The target is a bacterial toxin of the RelE/ParE family, from a type II toxin-antitoxin system.

Target sequence: MSGEQARYFPAAGLELEEAFEWYLERSLKAAEEFLLEIDRALAVIAAAPRIWPQFEAGTRRFVLRQFPYSIIFREADSAIEVVAVAHHKRRPRYWYHRLKS

The site is mostly helical. It combines the acidic Glu17, Glu18, Glu21, Glu25 and Glu32 with hydrophobic residues such as Leu14, Phe20, Trp22 and Leu24. The binder is an antibody Fv, numbered sequentially along each chain.

Starting design: VH: EVQLLESGGGLVQPGGSLRLSCAASGFEVGYSRMSWVRQAPGKGLEWVSSIRSILGHIYYADSVKGRFTISRDNSKNTLYLQMNSLRAEDTAVYYCARISEKKGGENSYSVVWGQGTTVTVSS VL: QAVLTQPASLSASPGASASLTCTLRSGINVGGYQIYWYQQKPGSPPQYLLRYYSDSNKQQGSGVPSRFSGSKDASANAGILLISGLQSEDEADYYCMIILNPLLVFGGGTKLTVL

Co-folded model of the target and the binder:
Amino acid sequence: MSGEQARYFPAAGLELEEAFEWYLERSLKAAEEFLLEIDRALAVIAAAPRIWPQFEAGTRRFVLRQFPYSIIFREADSAIEVVAVAHHKRRPRYWYHRLKS
Amino acid sequence: EVQLLESGGGLVQPGGSLRLSCAASGFEVGYSRMSWVRQAPGKGLEWVSSIRSILGHIYYADSVKGRFTISRDNSKNTLYLQMNSLRAEDTAVYYCARISEKKGGENSYSVVWGQGTTVTVSS
Amino acid sequence: QAVLTQPASLSASPGASASLTCTLRSGINVGGYQIYWYQQKPGSPPQYLLRYYSDSNKQQGSGVPSRFSGSKDASANAGILLISGLQSEDEADYYCMIILNPLLVFGGGTKLTVL
Repeated sequence: MSGEQARYFPAAGLELEEAFEWYLERSLKAAEEFLLEIDRALAVIAAAPRIWPQFEAGTRRFVLRQFPYSIIFREADSAIEVVAVAHHKRRPRYWYHRLKS
Repeated sequence: EVQLLESGGGLVQPGGSLRLSCAASGFEVGYSRMSWVRQAPGKGLEWVSSIRSILGHIYYADSVKGRFTISRDNSKNTLYLQMNSLRAEDTAVYYCARISEKKGGENSYSVVWGQGTTVTVSS
Repeated sequence: QAVLTQPASLSASPGASASLTCTLRSGINVGGYQIYWYQQKPGSPPQYLLRYYSDSNKQQGSGVPSRFSGSKDASANAGILLISGLQSEDEADYYCMIILNPLLVFGGGTKLTVL
């Protein structure tokens, strides 16, 4: 399954699920391609996490090519933590509070 | 067409075990939030457990933690509830439920229920 | 404390209206949630009636008469199920539900009696 290479914050896992279900209701192909792109992105991130641009509050951002989502992540304990699966229309820094909880 | 068919209910002694099954059709069980909900005779509806789509994170009601285990088998398109250390208060009709996101904004979900399977815990 | 509170029983006459309330716990604002309503008759599983978030975000269940409708009372922090033109077959238990993702949270139910 697409989460096995990384650990998701609870809210980020929910965002992945909600995005996937949104696409699924409209197109099975799009939903499966979304997951594939998430999986590819996490694999690329895990291979070289520090080459991605620093973003905010100690995080980095990976922008998906075919979907209006970004993976907001950080490196912790030799693993990737996904802080958000953020739709580009969400307010900037809406996930910031997750870093203190 | 989305359908859910529960099975595996029956009569069991206190301290016993049962495994409930929920055969799904018309959707992939791993693509949906799945839940077990129960209703004791003459009582209201009580959420028991949920498993998330995709990542499969699991949640339990306090009343069943440590005794019940939710799981799924995506290759059989089936949700399970393993119930151990059963008590009289676990006597209920157990429903399987699918929760899916609907167009219409945040917190817009469809919930589809099965017909239920009856568990009776009696000495 | 209970997340959703429903009165245990309600009585109304045939042809009248019944207003069933589903009050959310302090700290959970009704404005942010879909309120789902189910009808249950003895010996049967619950049947979906409708959901209500706002007038522009709501859904009537398949085959559910238009005399069933949802609304919210923000001052009472409550979802409302209105049943107008009450008929004897409307006598049933009625449950509200919200999703506190990933949990399904139910009210205790209201037994509606049509006298």

All structures and binding effects described here are computed rather than measured.

The first variant pairs heavy-chain p.His57Thr and p.Glu101Arg. If these substitutions go ahead, the starting design is predicted to be far outperformed. Heavy-chain Glu101 sits near a like charge, target Glu21, whereas arginine forms a salt bridge with target Glu18 and rests against Glu21 and Trp22. Neither residue at position 57 makes steady contact, so the charge reversal is the likelier cause, though it is not tested alone. Both substitutions enter the working design.

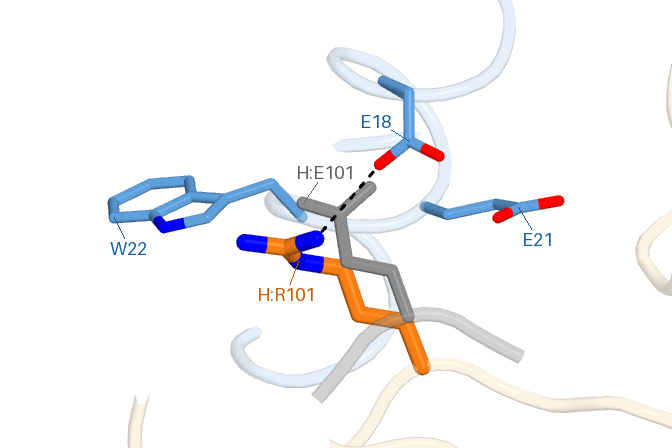
Heavy-chain p.Glu101Arg is shown with the old side chain gray, the new one orange, and target Glu18, Glu21 and Trp22 blue. Throughout, dashed lines are the polar contacts of just the one model drawn; only those that persist from model to model count as bonds in the text.

For the heavy-chain p.Leu55Phe and p.Lys102Asp variant, predicted binding deteriorates. Phenylalanine keeps leucine's contacts with target Tyr8 and Leu16 and adds Gly13 and Glu17, but heavy-chain Arg33 loses its salt bridge to Glu17. The aspartate, like the lysine, only grazes target Glu25. Either the ring's bulk or the negative charge near an acidic surface could be responsible.

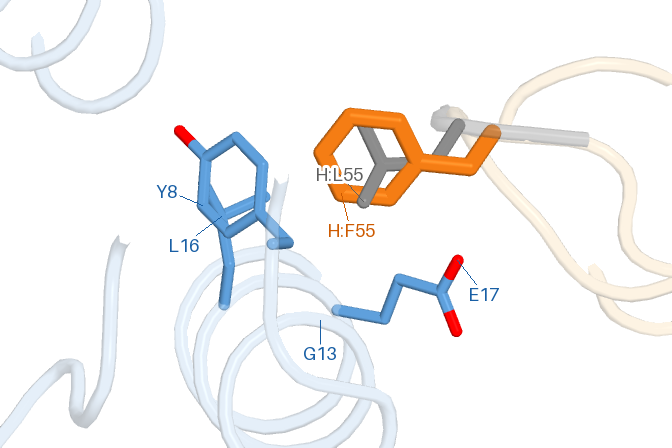
Heavy-chain p.Leu55Phe is shown with target Tyr8, Gly13, Leu16 and Glu17.

Following heavy-chain p.Tyr31Arg and p.Arg33Lys, the modelled complex shows greatly impaired binding. Tyrosine lies against target Phe20, Leu24 and Leu28 and hydrogen-bonds to Glu32, while arginine retains only Phe20. At position 33, lysine gives up the salt bridges to target Glu17, Glu18 and Glu21 despite keeping the charge. Both losses plausibly contribute.

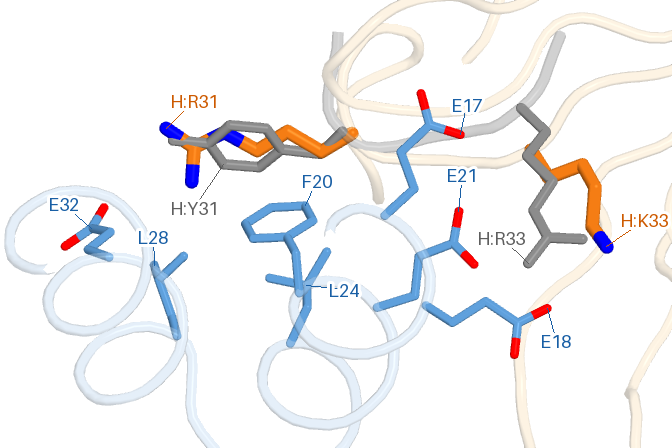
Heavy-chain p.Tyr31Arg and p.Arg33Lys are shown with target residues including Glu17, Phe20, Glu21 and Glu32.

Binding after heavy-chain p.Arg52Ser is predicted to be stronger. Arginine touches target Leu14 and forms a salt bridge with Glu17, whereas serine hydrogen-bonds to Glu17. Heavy-chain Arg33 lets go of that glutamate, but heavy-chain Leu55 gains a backbone hydrogen bond to it. A small residue may let the loop settle more closely on the helix. The substitution joins the working design.

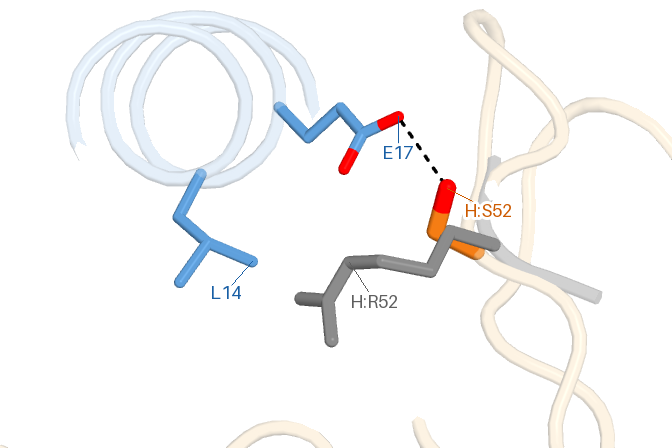
Heavy-chain p.Arg52Ser is shown with target Leu14 and Glu17.

With heavy-chain p.Tyr31Phe and p.Ser53Lys in place, the binder is expected to fall far short of the working design. The variant cannot be placed reliably on the target, so its contacts are unknown. It removes two hydroxyl groups, from a tyrosine that hydrogen-bonds to target Glu32 and a serine that does so to Glu21, and their effects cannot be separated.

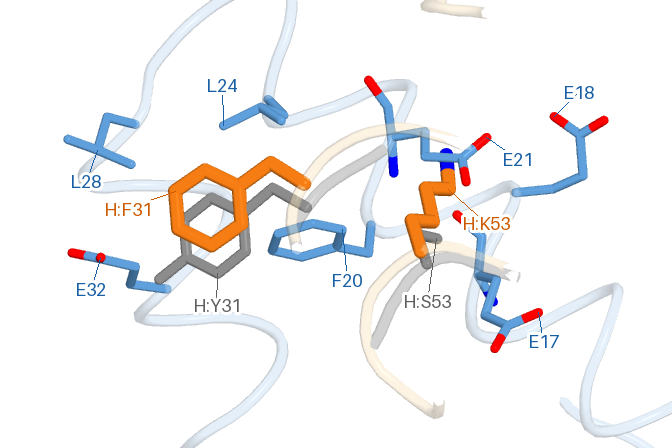
Heavy-chain p.Tyr31Phe and p.Ser53Lys are laid onto the earlier pose, with target residues including Phe20, Glu21 and Glu32.

If heavy-chain p.Lys102Thr goes ahead, the working design is roughly matched in predicted binding. Lysine's salt bridge with target Glu25 gives way to a glancing contact, which suggests that this bridge contributes little. The working design keeps its lysine.

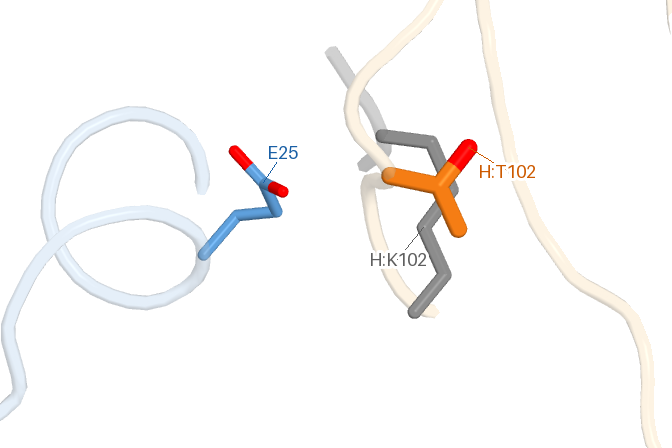
Heavy-chain p.Lys102Thr is shown with target Glu25.

For the heavy-chain p.Arg101Ser variant, computed binding deteriorates. Serine still touches target Glu21 but loses the salt bridge to Glu18 and the contact with Trp22. Arginine's length and charge therefore seem useful in themselves, beyond replacing an unfavorable glutamate.

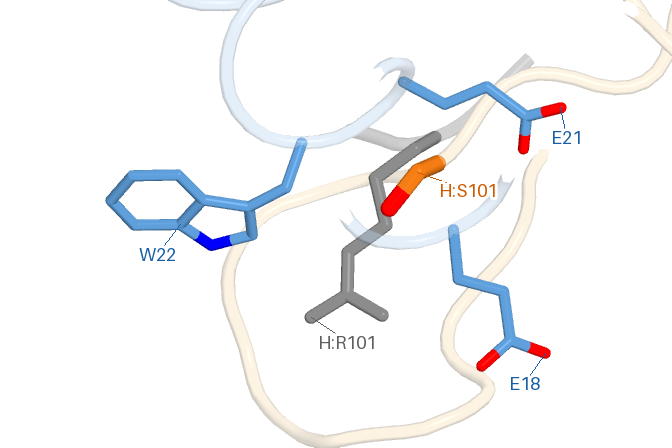
Heavy-chain p.Arg101Ser is shown with target Glu18, Glu21 and Trp22.

Following heavy-chain p.Ser53Lys and p.Arg101His, the complex shows severely impaired binding in the prediction. No dependable arrangement emerges. Serine's hydrogen bond to target Glu21 and arginine's salt bridge to Glu18 are both at stake, so neither substitution can take the blame alone.

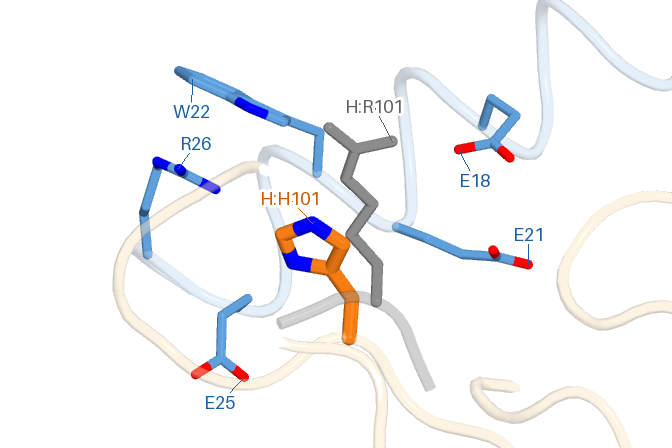
Heavy-chain p.Arg101His is laid onto the earlier pose, with target Glu18, Glu21, Trp22, Glu25 and Arg26.

Binding after heavy-chain p.Arg33Leu is expected to be weaker. Arginine pairs with target Glu18 and Glu21, while leucine scarcely reaches Glu21. A shorter, nonpolar side chain cannot form these salt bridges, which probably explains the loss.

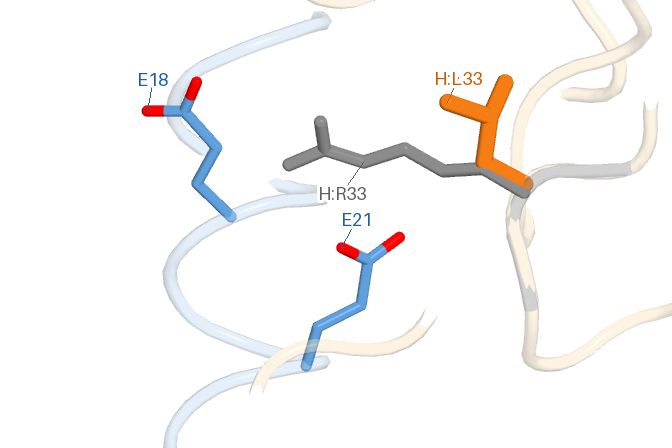
Heavy-chain p.Arg33Leu is shown with target Glu18 and Glu21.

With heavy-chain p.Ser53His and p.Leu55His in place, the modelled binder underperforms the working design by a wide margin. Its position on the target is uncertain. One histidine may crowd the spot where serine meets target Glu21, and the other may be too polar to replace leucine against Tyr8, Gly13 and Leu16.

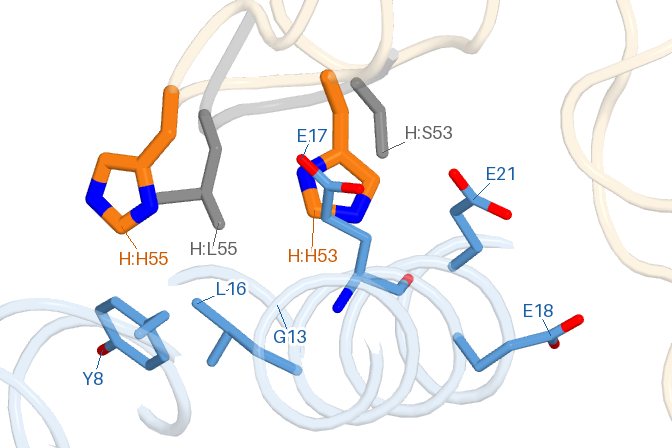
Heavy-chain p.Ser53His and p.Leu55His are laid onto the earlier pose, with target residues including Tyr8, Leu16, Glu17 and Glu21.

If heavy-chain p.Ser53Arg and p.Arg101Val go ahead, the working design is predicted to remain much the better binder. Again there is no trustworthy pose. Valine cannot reproduce the salt bridge to target Glu18. In addition, every variant with a large residue at position 53 has lost its pose, which suggests limited room there, although each carries a second substitution.

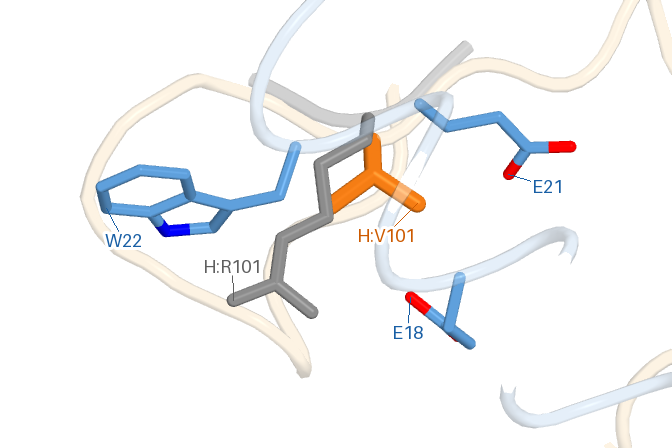
Heavy-chain p.Arg101Val is laid onto the earlier pose, with target Glu18, Glu21 and Trp22.

For the heavy-chain p.Ser52Tyr variant, predicted binding deteriorates sharply. Tyrosine lies against target Leu14 and Glu17, as the original arginine does, but lacks serine's hydrogen bond to Glu17. Covering more surface apparently does not make up for losing a small polar group here.

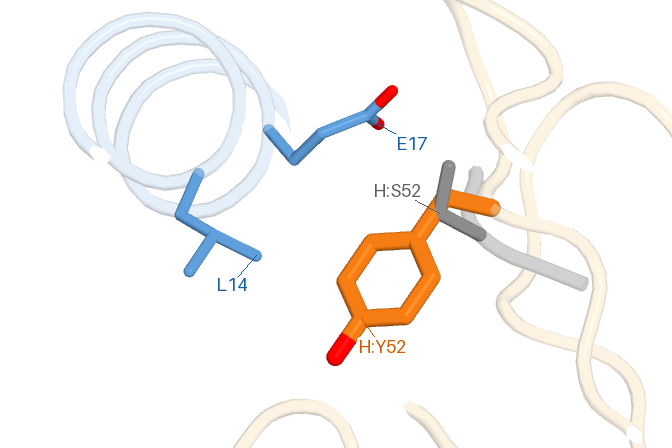
Heavy-chain p.Ser52Tyr is shown with target Leu14 and Glu17.

Following heavy-chain p.Ser53Pro, the modelled complex shows essentially unchanged binding. Proline trades the hydrogen bond to target Glu21 for packing against Glu17 and Glu21, and heavy-chain Leu55 loses its backbone hydrogen bond. Compactness may thus matter more than the hydroxyl at position 53. Serine stays in the working design.

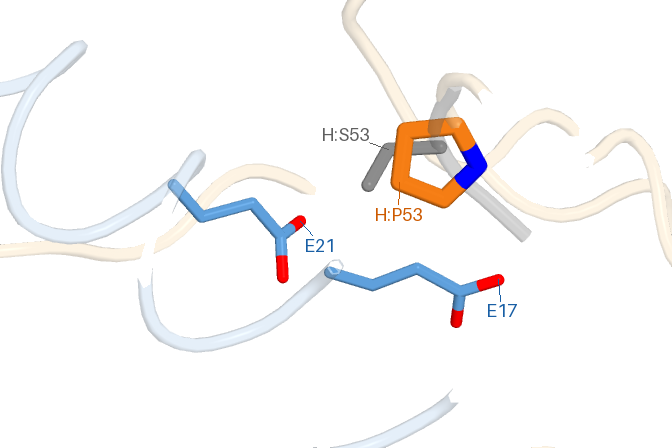
Heavy-chain p.Ser53Pro is shown with target Glu17 and Glu21.

Binding after heavy-chain p.Lys102Thr and light-chain p.Pro102Arg is computed to be stronger. The light-chain proline has no lasting contact, whereas arginine reaches target Leu14 and forms salt bridges with Glu17, Glu18 and Glu21. Threonine again gives up the bridge to target Glu25. Because that substitution alone makes little difference, the gain most likely comes from the arginine. Both are carried forward.

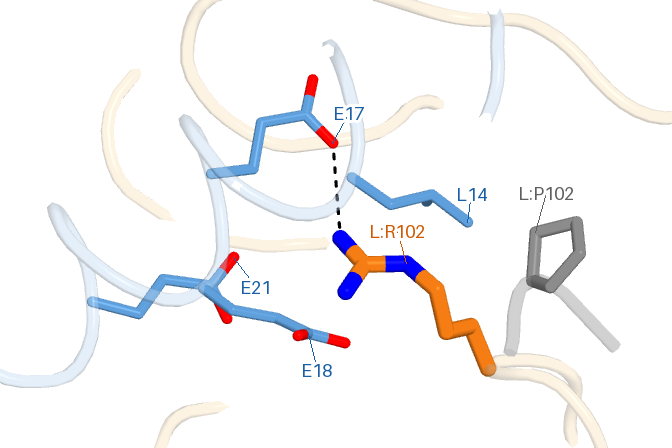
Light-chain p.Pro102Arg is shown with target Leu14, Glu17, Glu18 and Glu21.

With heavy-chain p.Ser52Lys and p.Lys103Asn in place, the binder is predicted to trail the working design badly. Positions 52 and 103 still touch target Glu17 and Glu25, respectively, but both lose their hydrogen bonds. Heavy-chain Leu55 also loses its backbone bond to Glu17, and heavy-chain Arg101 leaves target Trp22. This fits a need for a small residue at position 52, though the asparagine may contribute.

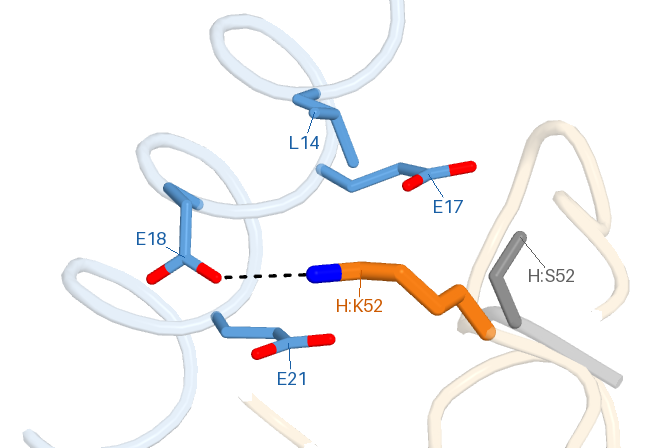
Heavy-chain p.Ser52Lys is shown with target Leu14, Glu17, Glu18 and Glu21.

The best design overall carries heavy-chain p.Arg52Ser, p.His57Thr, p.Glu101Arg and p.Lys102Thr with light-chain p.Pro102Arg. Its interface is modelled with confidence, and it is predicted to bind far better than the starting design.

Final design: VH: EVQLLESGGGLVQPGGSLRLSCAASGFEVGYSRMSWVRQAPGKGLEWVSSISSILGTIYYADSVKGRFTISRDNSKNTLYLQMNSLRAEDTAVYYCARISRTKGGENSYSVVWGQGTTVTVSS VL: QAVLTQPASLSASPGASASLTCTLRSGINVGGYQIYWYQQKPGSPPQYLLRYYSDSNKQQGSGVPSRFSGSKDASANAGILLISGLQSEDEADYYCMIILNRLLVFGGGTKLTVL

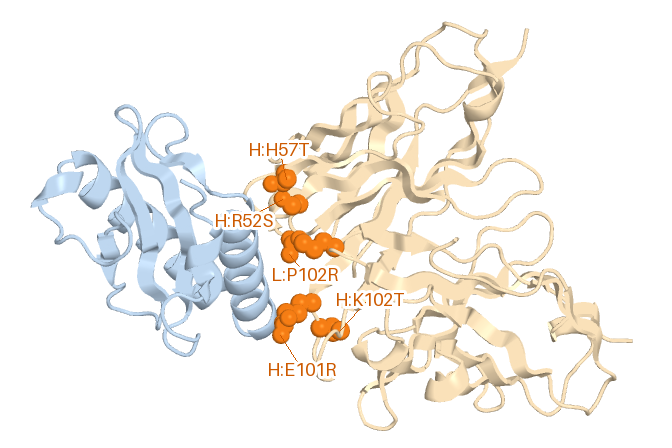
The whole final complex is shown with the target pale blue, the binder pale orange, and side chains that differ from the start as orange spheres.

The predictions favor arginines facing the target's glutamate-rich helix, at heavy-chain 33 and 101 and light-chain 102. In the final complex, light-chain Arg102 bridges target Glu17, Glu18 and Glu21, heavy-chain Arg33 pairs with Glu21, and heavy-chain Arg101 rests on Trp22, albeit near the like charge of target Arg26. Heavy-chain Tyr31, Ile54 and Leu55 supply aromatic and aliphatic cover for the neighboring hydrophobic surface, and heavy-chain Lys103 makes a backbone hydrogen bond with target Glu25.

Positive charge is not favored everywhere, however. Heavy-chain 52 does best with serine, and heavy-chain 53 with serine or proline. The predictions argue against bulky residues at either position, even basic ones, against an acid at heavy-chain 101, and against shortening the arginines at heavy-chain 33 and 101.